Designing a nanobody against a HicB family antitoxin

The surface covered by this nanobody belonged to a bacterial antitoxin of the HicB family. It comprised an exposed strand edge, a neighbouring sheet face ending in an acidic loop, and a helix bearing both hydrophobic and acidic side chains.

Target sequence: MKDVMFYKDFIGSIHYSTEDEIFFGKIEGIDDLVSFEGSSVEELKASFHEAVEDYLELCKLNQKEPQKAYKGNFNIRISPELHKQAVREATVKGISLNQFVESAIKEKVSASKNN

Starting nanobody: QLQLVESGGGLVQPGGSLRLSCEASGFTFRRPPMGWYRQAPGKQRELVAFIFREELIKYADSVKGRFTISRDNAKNTVYLQMNSLRPEDTAIYYCATVLKRYGIAFGPNLYWGKGTPVTVSS

This is the structural model for those sequences.
């Protein structure tokens, strides 16, 4: 999914409707349905930001916890050889496979932030 | 002047079916998000089904598999096919749409029709 926007820990998708000549999207990764649209990318982004702000406020008013796209659980598919290597390395280090994977992700994310 | 006109409500026996329709007029943008909410006596209004662009649809858990929302984009009309009706589906059903360039399926920024009553009783 390459065409996304980020705002306050929410991910908004970006699509274009040629039939309606409008940009549109929704908040991804949550069960609550929040959609937005705009006649330009600038308007779409503004609508996304407004939608997020209103979603957060409505959740607060309704004493509802805002849903999060980032739950810390996800499924991955990797080559059998990489899987074997990861298990072996975790075993040598005396940590779980989850701990090994989390540390690898942390290192990769930290390297990206140093750009 | 935005108008929402609901129809199709009535009395039906448990297990029966009804089809609600809602015709919208006075909109300035194409294919507005539209949907259905319901309110039983003494209860708060709740989401039933809401349809957005590209047939993005949200159903309440209580109606999934029994109700189907659809729309006729040429007529700005949204439909709710209600099958396998139960007494707990008894409520006033309201057509709703949003007045902003974004929609939140449980928000107070919805514009409402007058409602059409549905009674499921033997």
């Amino acid at each position: 999914m390459k065409d996304v926007m980020f705002y306050k820990d929410f991910i908004g998708s970006i699509h274009y409707s040629t039939e309606d000549e409008i940009f549109f999207g929704k908040i991804e990764g949550i069960d609550d349905l929040v959609s937005f649209e705009g006649s330009s990318v600038e308007e779409l982004k503004a609508s996304f930001h407004e939608a997020v702000e209103d979603y957060l406020e409505l959740c607060k008013l309704n004493q509802k916890e805002p849903q999060k796209a980032y739950k810390g659980n996800f499924n991955i598919r990797i080559s059998p050889e990489l899987h074997k290597q990861a298990v072996r390395e975790a075993t040598v280090k005396g940590i779980s496979l989850n701990q090994f994977v989390e540390s690898a992700i942390k290192e990769k994310v930290s390297a990206s932030k140093n750009n | 002047q935005l108008q929402l006109v609901e129809s199709g409500g009535g009395l039906v026996q448990p297990g029966g079916s009804l089809r609600l329709s809602c015709e919208a007029s006075g909109f300035t943008f194409r294919r507005p998000p539209m949907g259905w909410y319901r309110q039983a006596p003494g209860k708060q209004r709740e989401l039933v089904a809401f349809i957005f662009r590209e047939e993005l649809i949200k159903y309440a858990d209580s109606v999934k598999g029994r109700f189907t929302i659809s729309r006729d984009n040429a007529k700005n009309t949204v439909y709710l096919q209600m099958n396998s009706l139960r007494p707990e589906d008894t409520a006033i059903y309201y057509c709703a749409t949003v007045l902003k360039r974004y929609g939140i399926a449980f928000g107070p920024n919805l514009y409402w029709g007058k409602g059409t009553p549905v009674t499921v009783s033997s």

Every structure and binding effect described here was computed, and nothing was measured. Residues are numbered sequentially along each chain, without an antibody numbering scheme.

At the start, the binder's CDR3 ran along the strand edge, making backbone hydrogen bonds to target Leu33, Ser35 and Glu37, and set its Tyr102, Ile104 and Phe106 against the helix. CDR2 lay over the sheet, and CDR1 reached the acidic loop. Each variant was compared with the best design so far, called the parent sequence.

1. Arg30Gly, Glu54Tyr and Phe106His together scored below the parent sequence. In the binder, Arg30 had formed a salt bridge with target Asp20, Glu54 had rested on target Phe24, and Phe106 had nestled against target Tyr55 and Leu58. Histidine may suit that hydrophobic patch less well, but the variant could not be placed reliably on the target, so the cause stayed open.

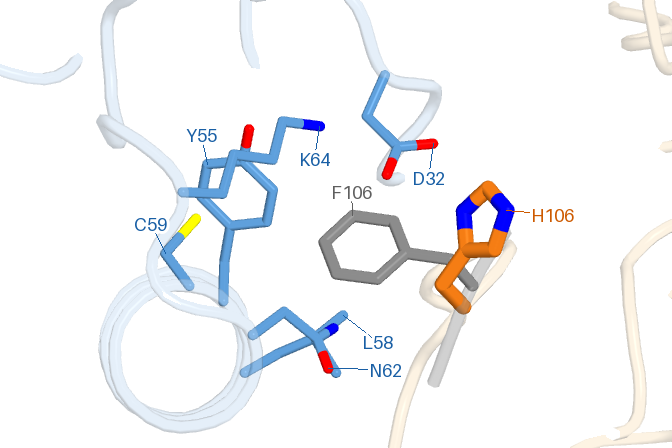
Phe106His near target Tyr55 and Leu58, with the old side chain in gray, the new one in orange and target residues in blue. Only one of the repeated predictions is pictured each time, with dashes for its possible hydrogen bonds; the description keeps to bonds found in a majority of the models.

2. The variant carrying Glu54Asp, Tyr102Asp and Phe106Tyr scored below the parent sequence. Binder Tyr102 had lain against target Phe36, Glu50 and Ala51 and hydrogen-bonded to target Asp54. An aspartate among those acids might be repelled, although no dependable model of the complex emerged to show it.

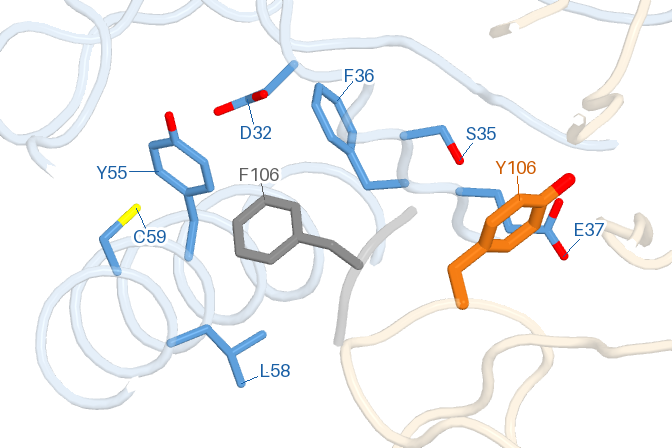
Phe106Tyr, laid onto the earlier design's pose, near target Asp32, Tyr55 and Leu58.

3. With Arg53Leu, Lys58His and Pro108Glu, the design scored about level with the parent sequence. In CDR2, Leu53 gave up the arginine's salt bridges to target Asp20 and Glu37 but stayed on target Phe24, while His58 preserved contact with target Leu33. In CDR3, Glu108 lost the proline's contact with target Leu58. Those salt bridges seemed dispensable, but the mutations were not kept.

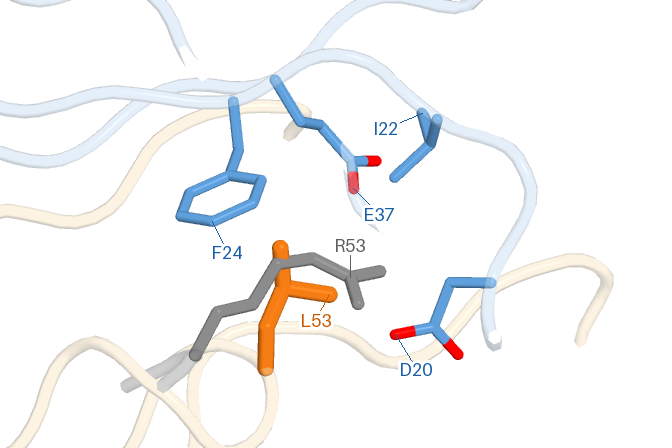
Arg53Leu beside target Asp20, Ile22, Phe24 and Glu37.

4. Combining Arg30Asn, Gly103Asn and Phe106Lys gave a score below that of the parent sequence. The mutations removed a CDR1 charge facing target Asp20, added a side chain where CDR3 paired with target Ser35, and replaced a ring against the helix with a charged chain. Lost hydrophobic packing was one plausible cause, but the new binding arrangement was uncertain.

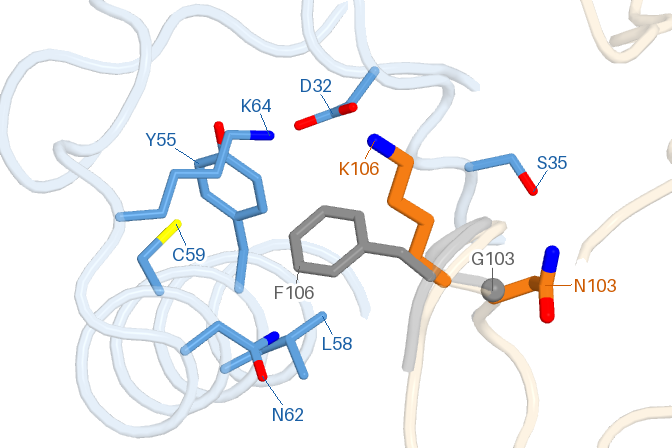
Phe106Lys and Gly103Asn with target Ser35, Tyr55, Leu58 and Lys64.

5. Arg53Tyr, Tyr102Pro and Gly107Ser left the score essentially unchanged and were not retained. Binder Tyr53 spread across target Ser17, Asp20, Ile22 and Phe24 and hydrogen-bonded to target Glu37. Binder Pro102 kept only target Ala51 of the tyrosine's partners, and Ser107 found no lasting partner. Gains on the sheet may have offset losses on the helix.

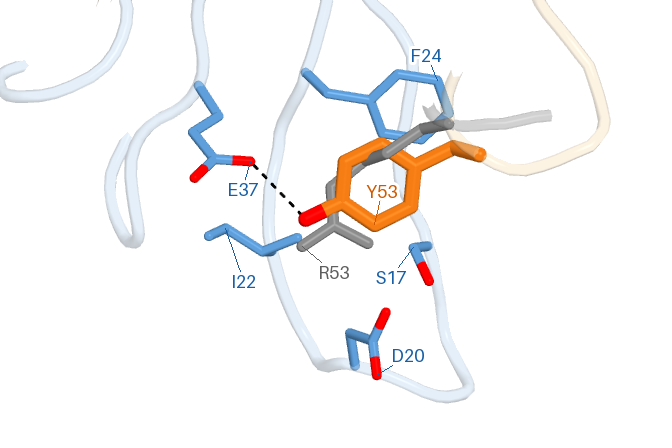
Arg53Tyr among target Ser17, Asp20, Ile22, Phe24 and Glu37.

6. Next came Arg53Asn, Arg101Ala and Gly107Trp, which scored below the parent sequence. Binder Arg53 had paired with target Asp20 and Glu37, and Arg101 with target Glu43, while Gly107 had only grazed target Leu58. Reduced positive charge or added bulk could have been responsible; without a trustworthy structure, neither could be singled out.

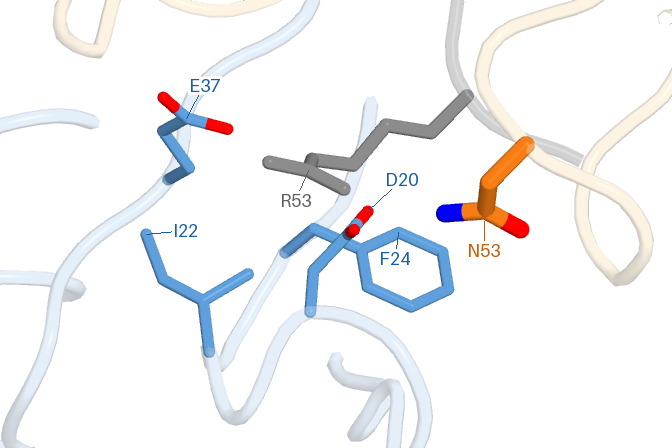
Arg53Asn near target Asp20, Ile22, Phe24 and Glu37.

7. The single mutation Ala105Ser scored above the parent sequence and was carried forward. This CDR3 residue kept its backbone pairing with target Leu33, and the serine added packing and a further hydrogen bond to that residue's backbone. A small hydroxyl group may have helped secure the strand edge. Other contacts shifted too, as binder Arg101 moved its salt bridge from target Glu43 to Glu37.

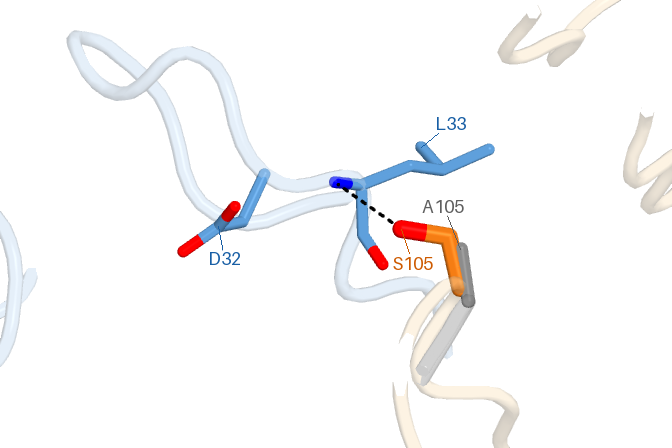
Ala105Ser beside target Asp32 and Leu33.

8. Phe52Leu, Leu56Gln and Lys100Tyr scored far below the parent sequence. In CDR2, Phe52 had covered target Ser35, Phe36 and Glu37, whereas the leucine met target Lys26, Leu33 and Ser35. Binder Gln56 held on to target Lys26 but lost Leu33. In CDR3, Tyr100 forfeited the lysine's salt bridge to target Asp54 and gained nothing steady. Altered packing and lost charge pairing may both have contributed.

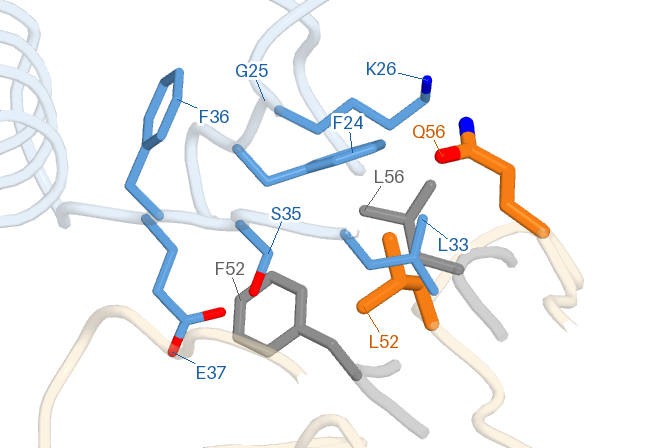
Phe52Leu and Leu56Gln with target Lys26, Leu33, Ser35, Phe36 and Glu37.

9. A variant with Arg53Asn, Lys58Leu and Ser105Trp came in far below the parent sequence. Binder Arg53 had engaged target Ser17, Asp20 and Glu37, while Lys58 and Ser105 had hydrogen-bonded to the target backbone at Asp31 and Leu33, respectively. Tryptophan might have crowded the strand edge, but the modelled complex was too uncertain to tell.

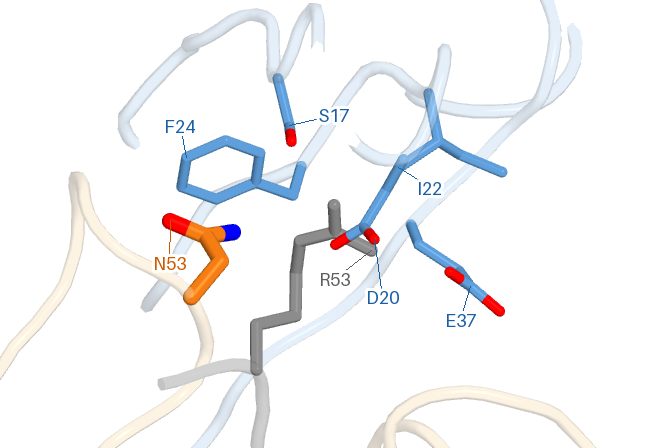
Arg53Asn among target Ser17, Asp20, Phe24 and Glu37.

10. Together, Phe52Arg, Arg53Leu and Gly103Trp scored above the parent sequence, and all were kept. Binder Arg52 retained the phenylalanine's packing along the strand and added a hydrogen bond to target Ser35 and a salt bridge to target Glu37. Binder Leu53 shed the arginine's salt bridges but still lay on target Asp20 and Phe24. Binder Trp103 maintained its backbone pairing and reached target Leu33. Arginine seemed well suited to position 52, offering a long stem for packing and a charged tip, though this variant alone could not assign credit.

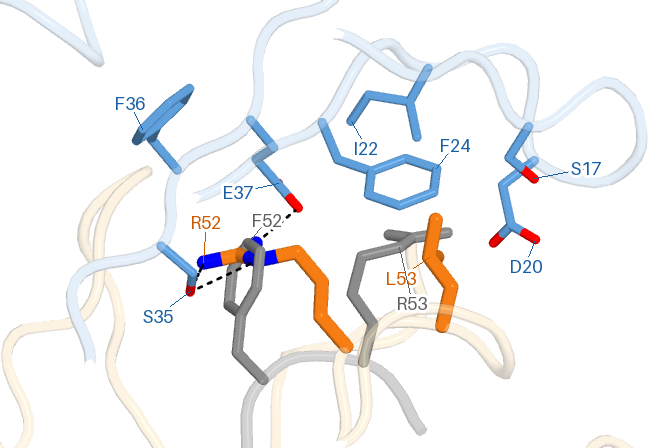
Phe52Arg and Arg53Leu with target Asp20, Phe24, Ser35 and Glu37.

11. Adding Glu55Arg, Lys58His and Pro108Ser produced a variant that scored above the parent sequence and replaced it. Binder Arg55 touched target Phe24, as the glutamate had. Binder His58 stayed on target Leu33 but lost the hydrogen bond to target Asp31, and Ser108 only brushed target Leu58. These contacts did not explain the gain, although replacing an acid near an acidic surface may have helped.

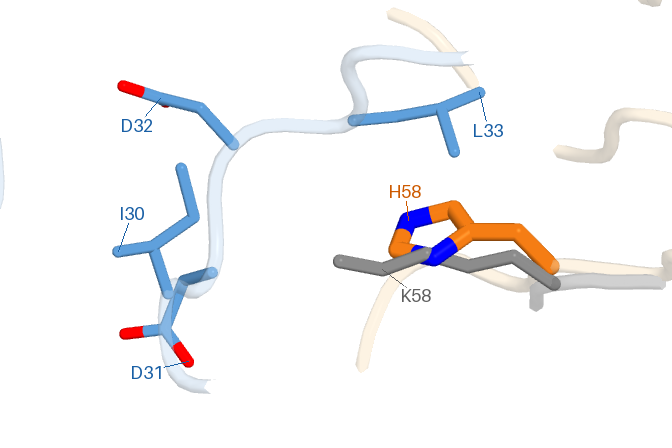
Lys58His beside target Asp31, Asp32 and Leu33.

12. On its own, Arg52Ile scored below the parent sequence. The shorter, branched side chain scarcely reached target Ser35 and Glu37, so the hydrogen bond and salt bridge disappeared. Binder Phe50 and framework Leu47 also lost their contacts with target Leu33. Hydrophobic character alone appeared to be no substitute for the arginine's reach and polar tip.

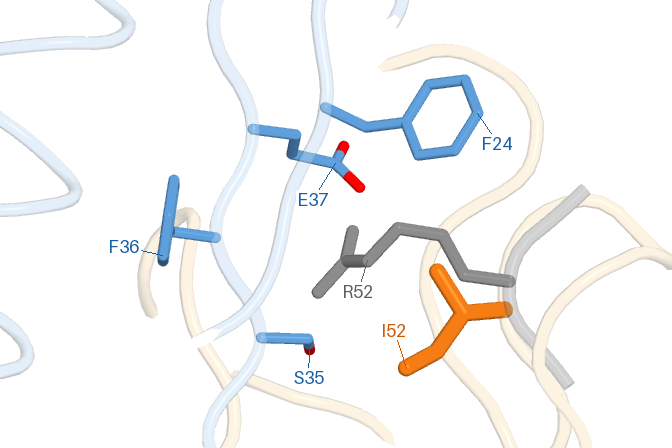
Arg52Ile near target Phe24, Ser35, Phe36 and Glu37.

13. At the same position, Arg52Asp scored far below the parent sequence. The aspartate surrendered the arginine's contacts and brought a negative charge close to target Glu37. The steeper fall than with isoleucine suggested that repulsion had compounded the loss of attraction.

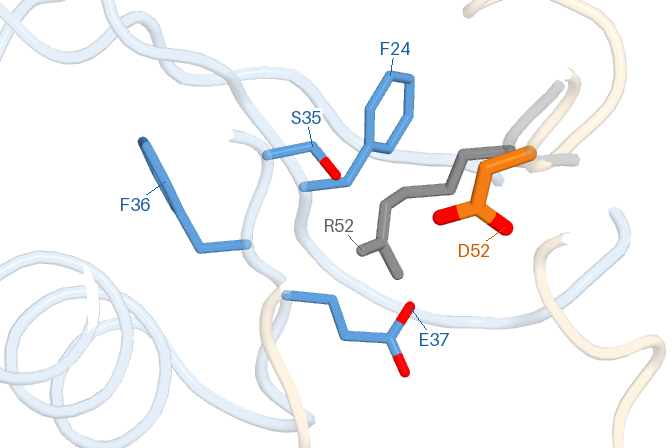
Arg52Asp near target Phe24, Ser35, Phe36 and Glu37.

14. The reversion Leu53Arg scored on a par with the parent sequence, so leucine stayed. Arginine recovered its salt bridges to target Asp20 and Glu37, but binder Arg101 lost its own to Glu37, and binder Glu54 came close to the like charge of target Asp20. The arginines may have been competing for one acid.

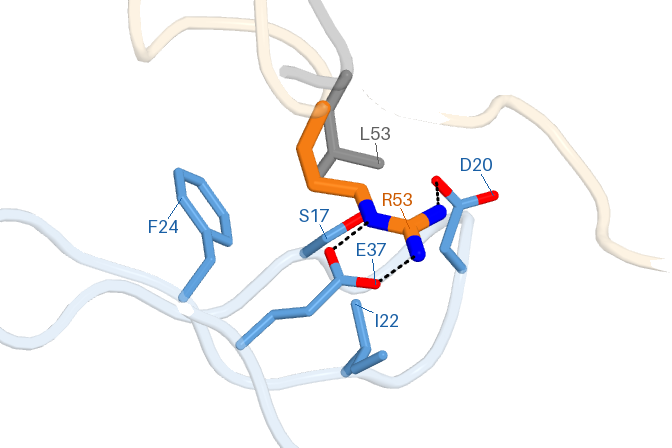
Leu53Arg among target Asp20, Ile22, Phe24 and Glu37.

15. Arg101Leu made little difference to the score and was not adopted. This CDR3 leucine preserved the backbone hydrogen bond to target Glu37 and lay against target Glu37 and Glu43. The arginine's salt bridge vanished, while binder Lys100 gained one with target Asp54. Backbone pairing may have mattered more here than charge, or the new bridge may have compensated.

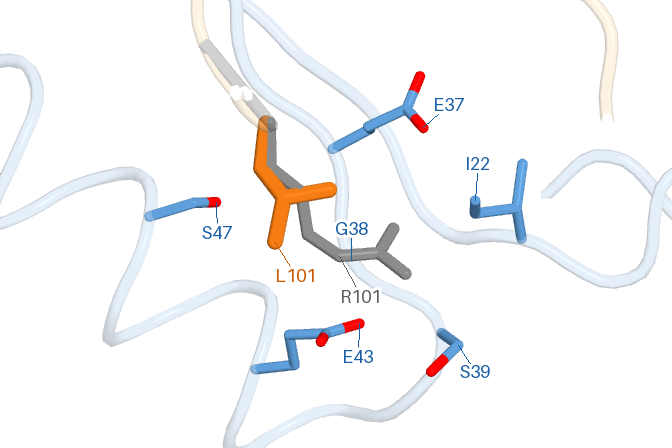
Arg101Leu beside target Glu37 and Glu43.

16. With Leu53His, the variant scored about even with the parent sequence, which was retained. Histidine extended the packing to target Ser17 and Ile22 and hydrogen-bonded to target Asp20 and Glu37, while binder Glu54 again approached target Asp20. Once more, extra polar contacts at this position brought no predicted gain in binding.

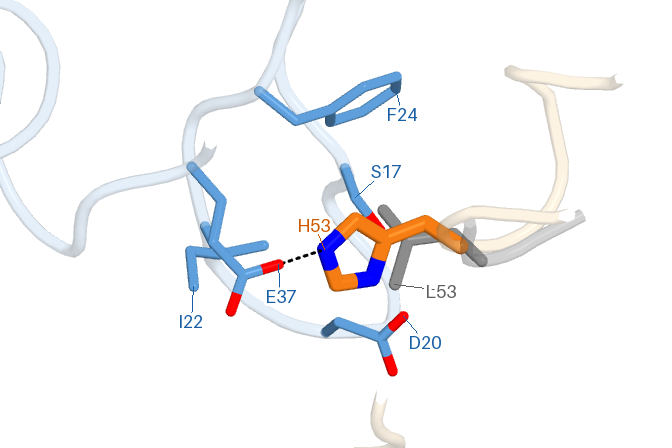
Leu53His among target Ser17, Asp20, Ile22, Phe24 and Glu37.

17. The reversion Ser105Ala scored roughly level with the parent sequence, and serine remained. Alanine kept the backbone pairing with target Leu33 but dropped the extra hydrogen bond and packing. The serine's earlier advantage apparently depended on its setting, and may have faded as the surrounding interface changed.

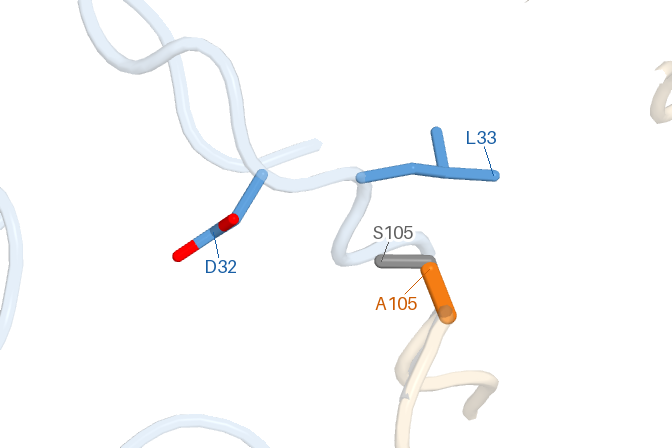
Ser105Ala beside target Asp32 and Leu33.

18. His58Lys, Tyr102Arg and Ser105Met in combination scored far below the parent sequence. Binder Lys58 regained its hydrogen bond to target Asp31, Arg102 formed salt bridges with target Glu50 and Asp54, and Met105 lay against target Asp32 and Leu33 with its backbone pairing intact. These contacts did not account for the fall. One possibility was that the salt bridges failed to repay the loss of the tyrosine ring and the cost of drawing a charge out of water.

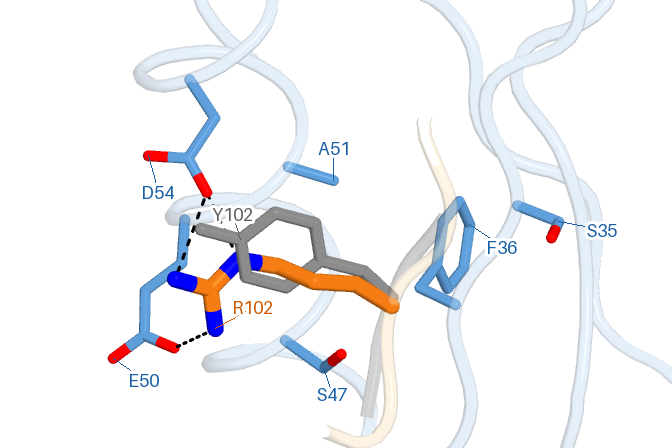
Tyr102Arg with target Phe36, Glu50, Ala51 and Asp54.

The best design overall was variant 11, which scored far above the starting nanobody and had a confidently predicted interface. It carried Phe52Arg, Arg53Leu, Glu55Arg, Lys58His, Gly103Trp, Ala105Ser and Pro108Ser.

Final nanobody: QLQLVESGGGLVQPGGSLRLSCEASGFTFRRPPMGWYRQAPGKQRELVAFIRLERLIHYADSVKGRFTISRDNAKNTVYLQMNSLRPEDTAIYYCATVLKRYWISFGSNLYWGKGTPVTVSS

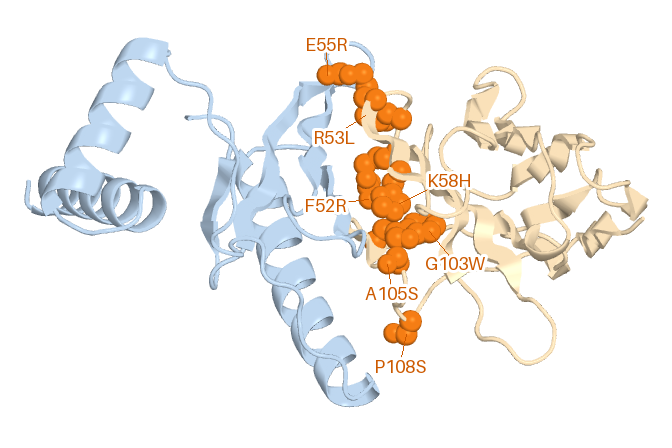
The whole final complex, with the target in pale blue, the binder in pale orange and the side chains that differ from the start as orange spheres.

What, then, did this target want from a binder? The predictions favored a CDR3 whose backbone at positions 101, 103 and 105 paired with target Glu37, Ser35 and Leu33. Arginine or leucine served at 101, tryptophan was accommodated at 103, and a small serine or alanine suited 105. Binder Tyr102, Ile104 and Phe106 supplied aromatic and aliphatic packing against the helix, although none was tested alone.

In CDR2, the clearest predicted preference was for arginine at 52, long enough to lie along the strand and bond with target Ser35 and Glu37. Binder position 53 was more forgiving, with leucine, arginine and histidine all covering target Phe24 and scoring alike. Around this core, binder Leu47, Phe50 and His58 gathered on target Leu33, Leu56 lay on the sheet, and Arg31 paired with the target's acidic loop.

The predictions argued against isoleucine at binder position 52, and more strongly against an acid there. With less certainty, because the mutations came in groups, they also disfavored a charge at 102, bulk at 105, asparagine at 53 and replacement of Phe106.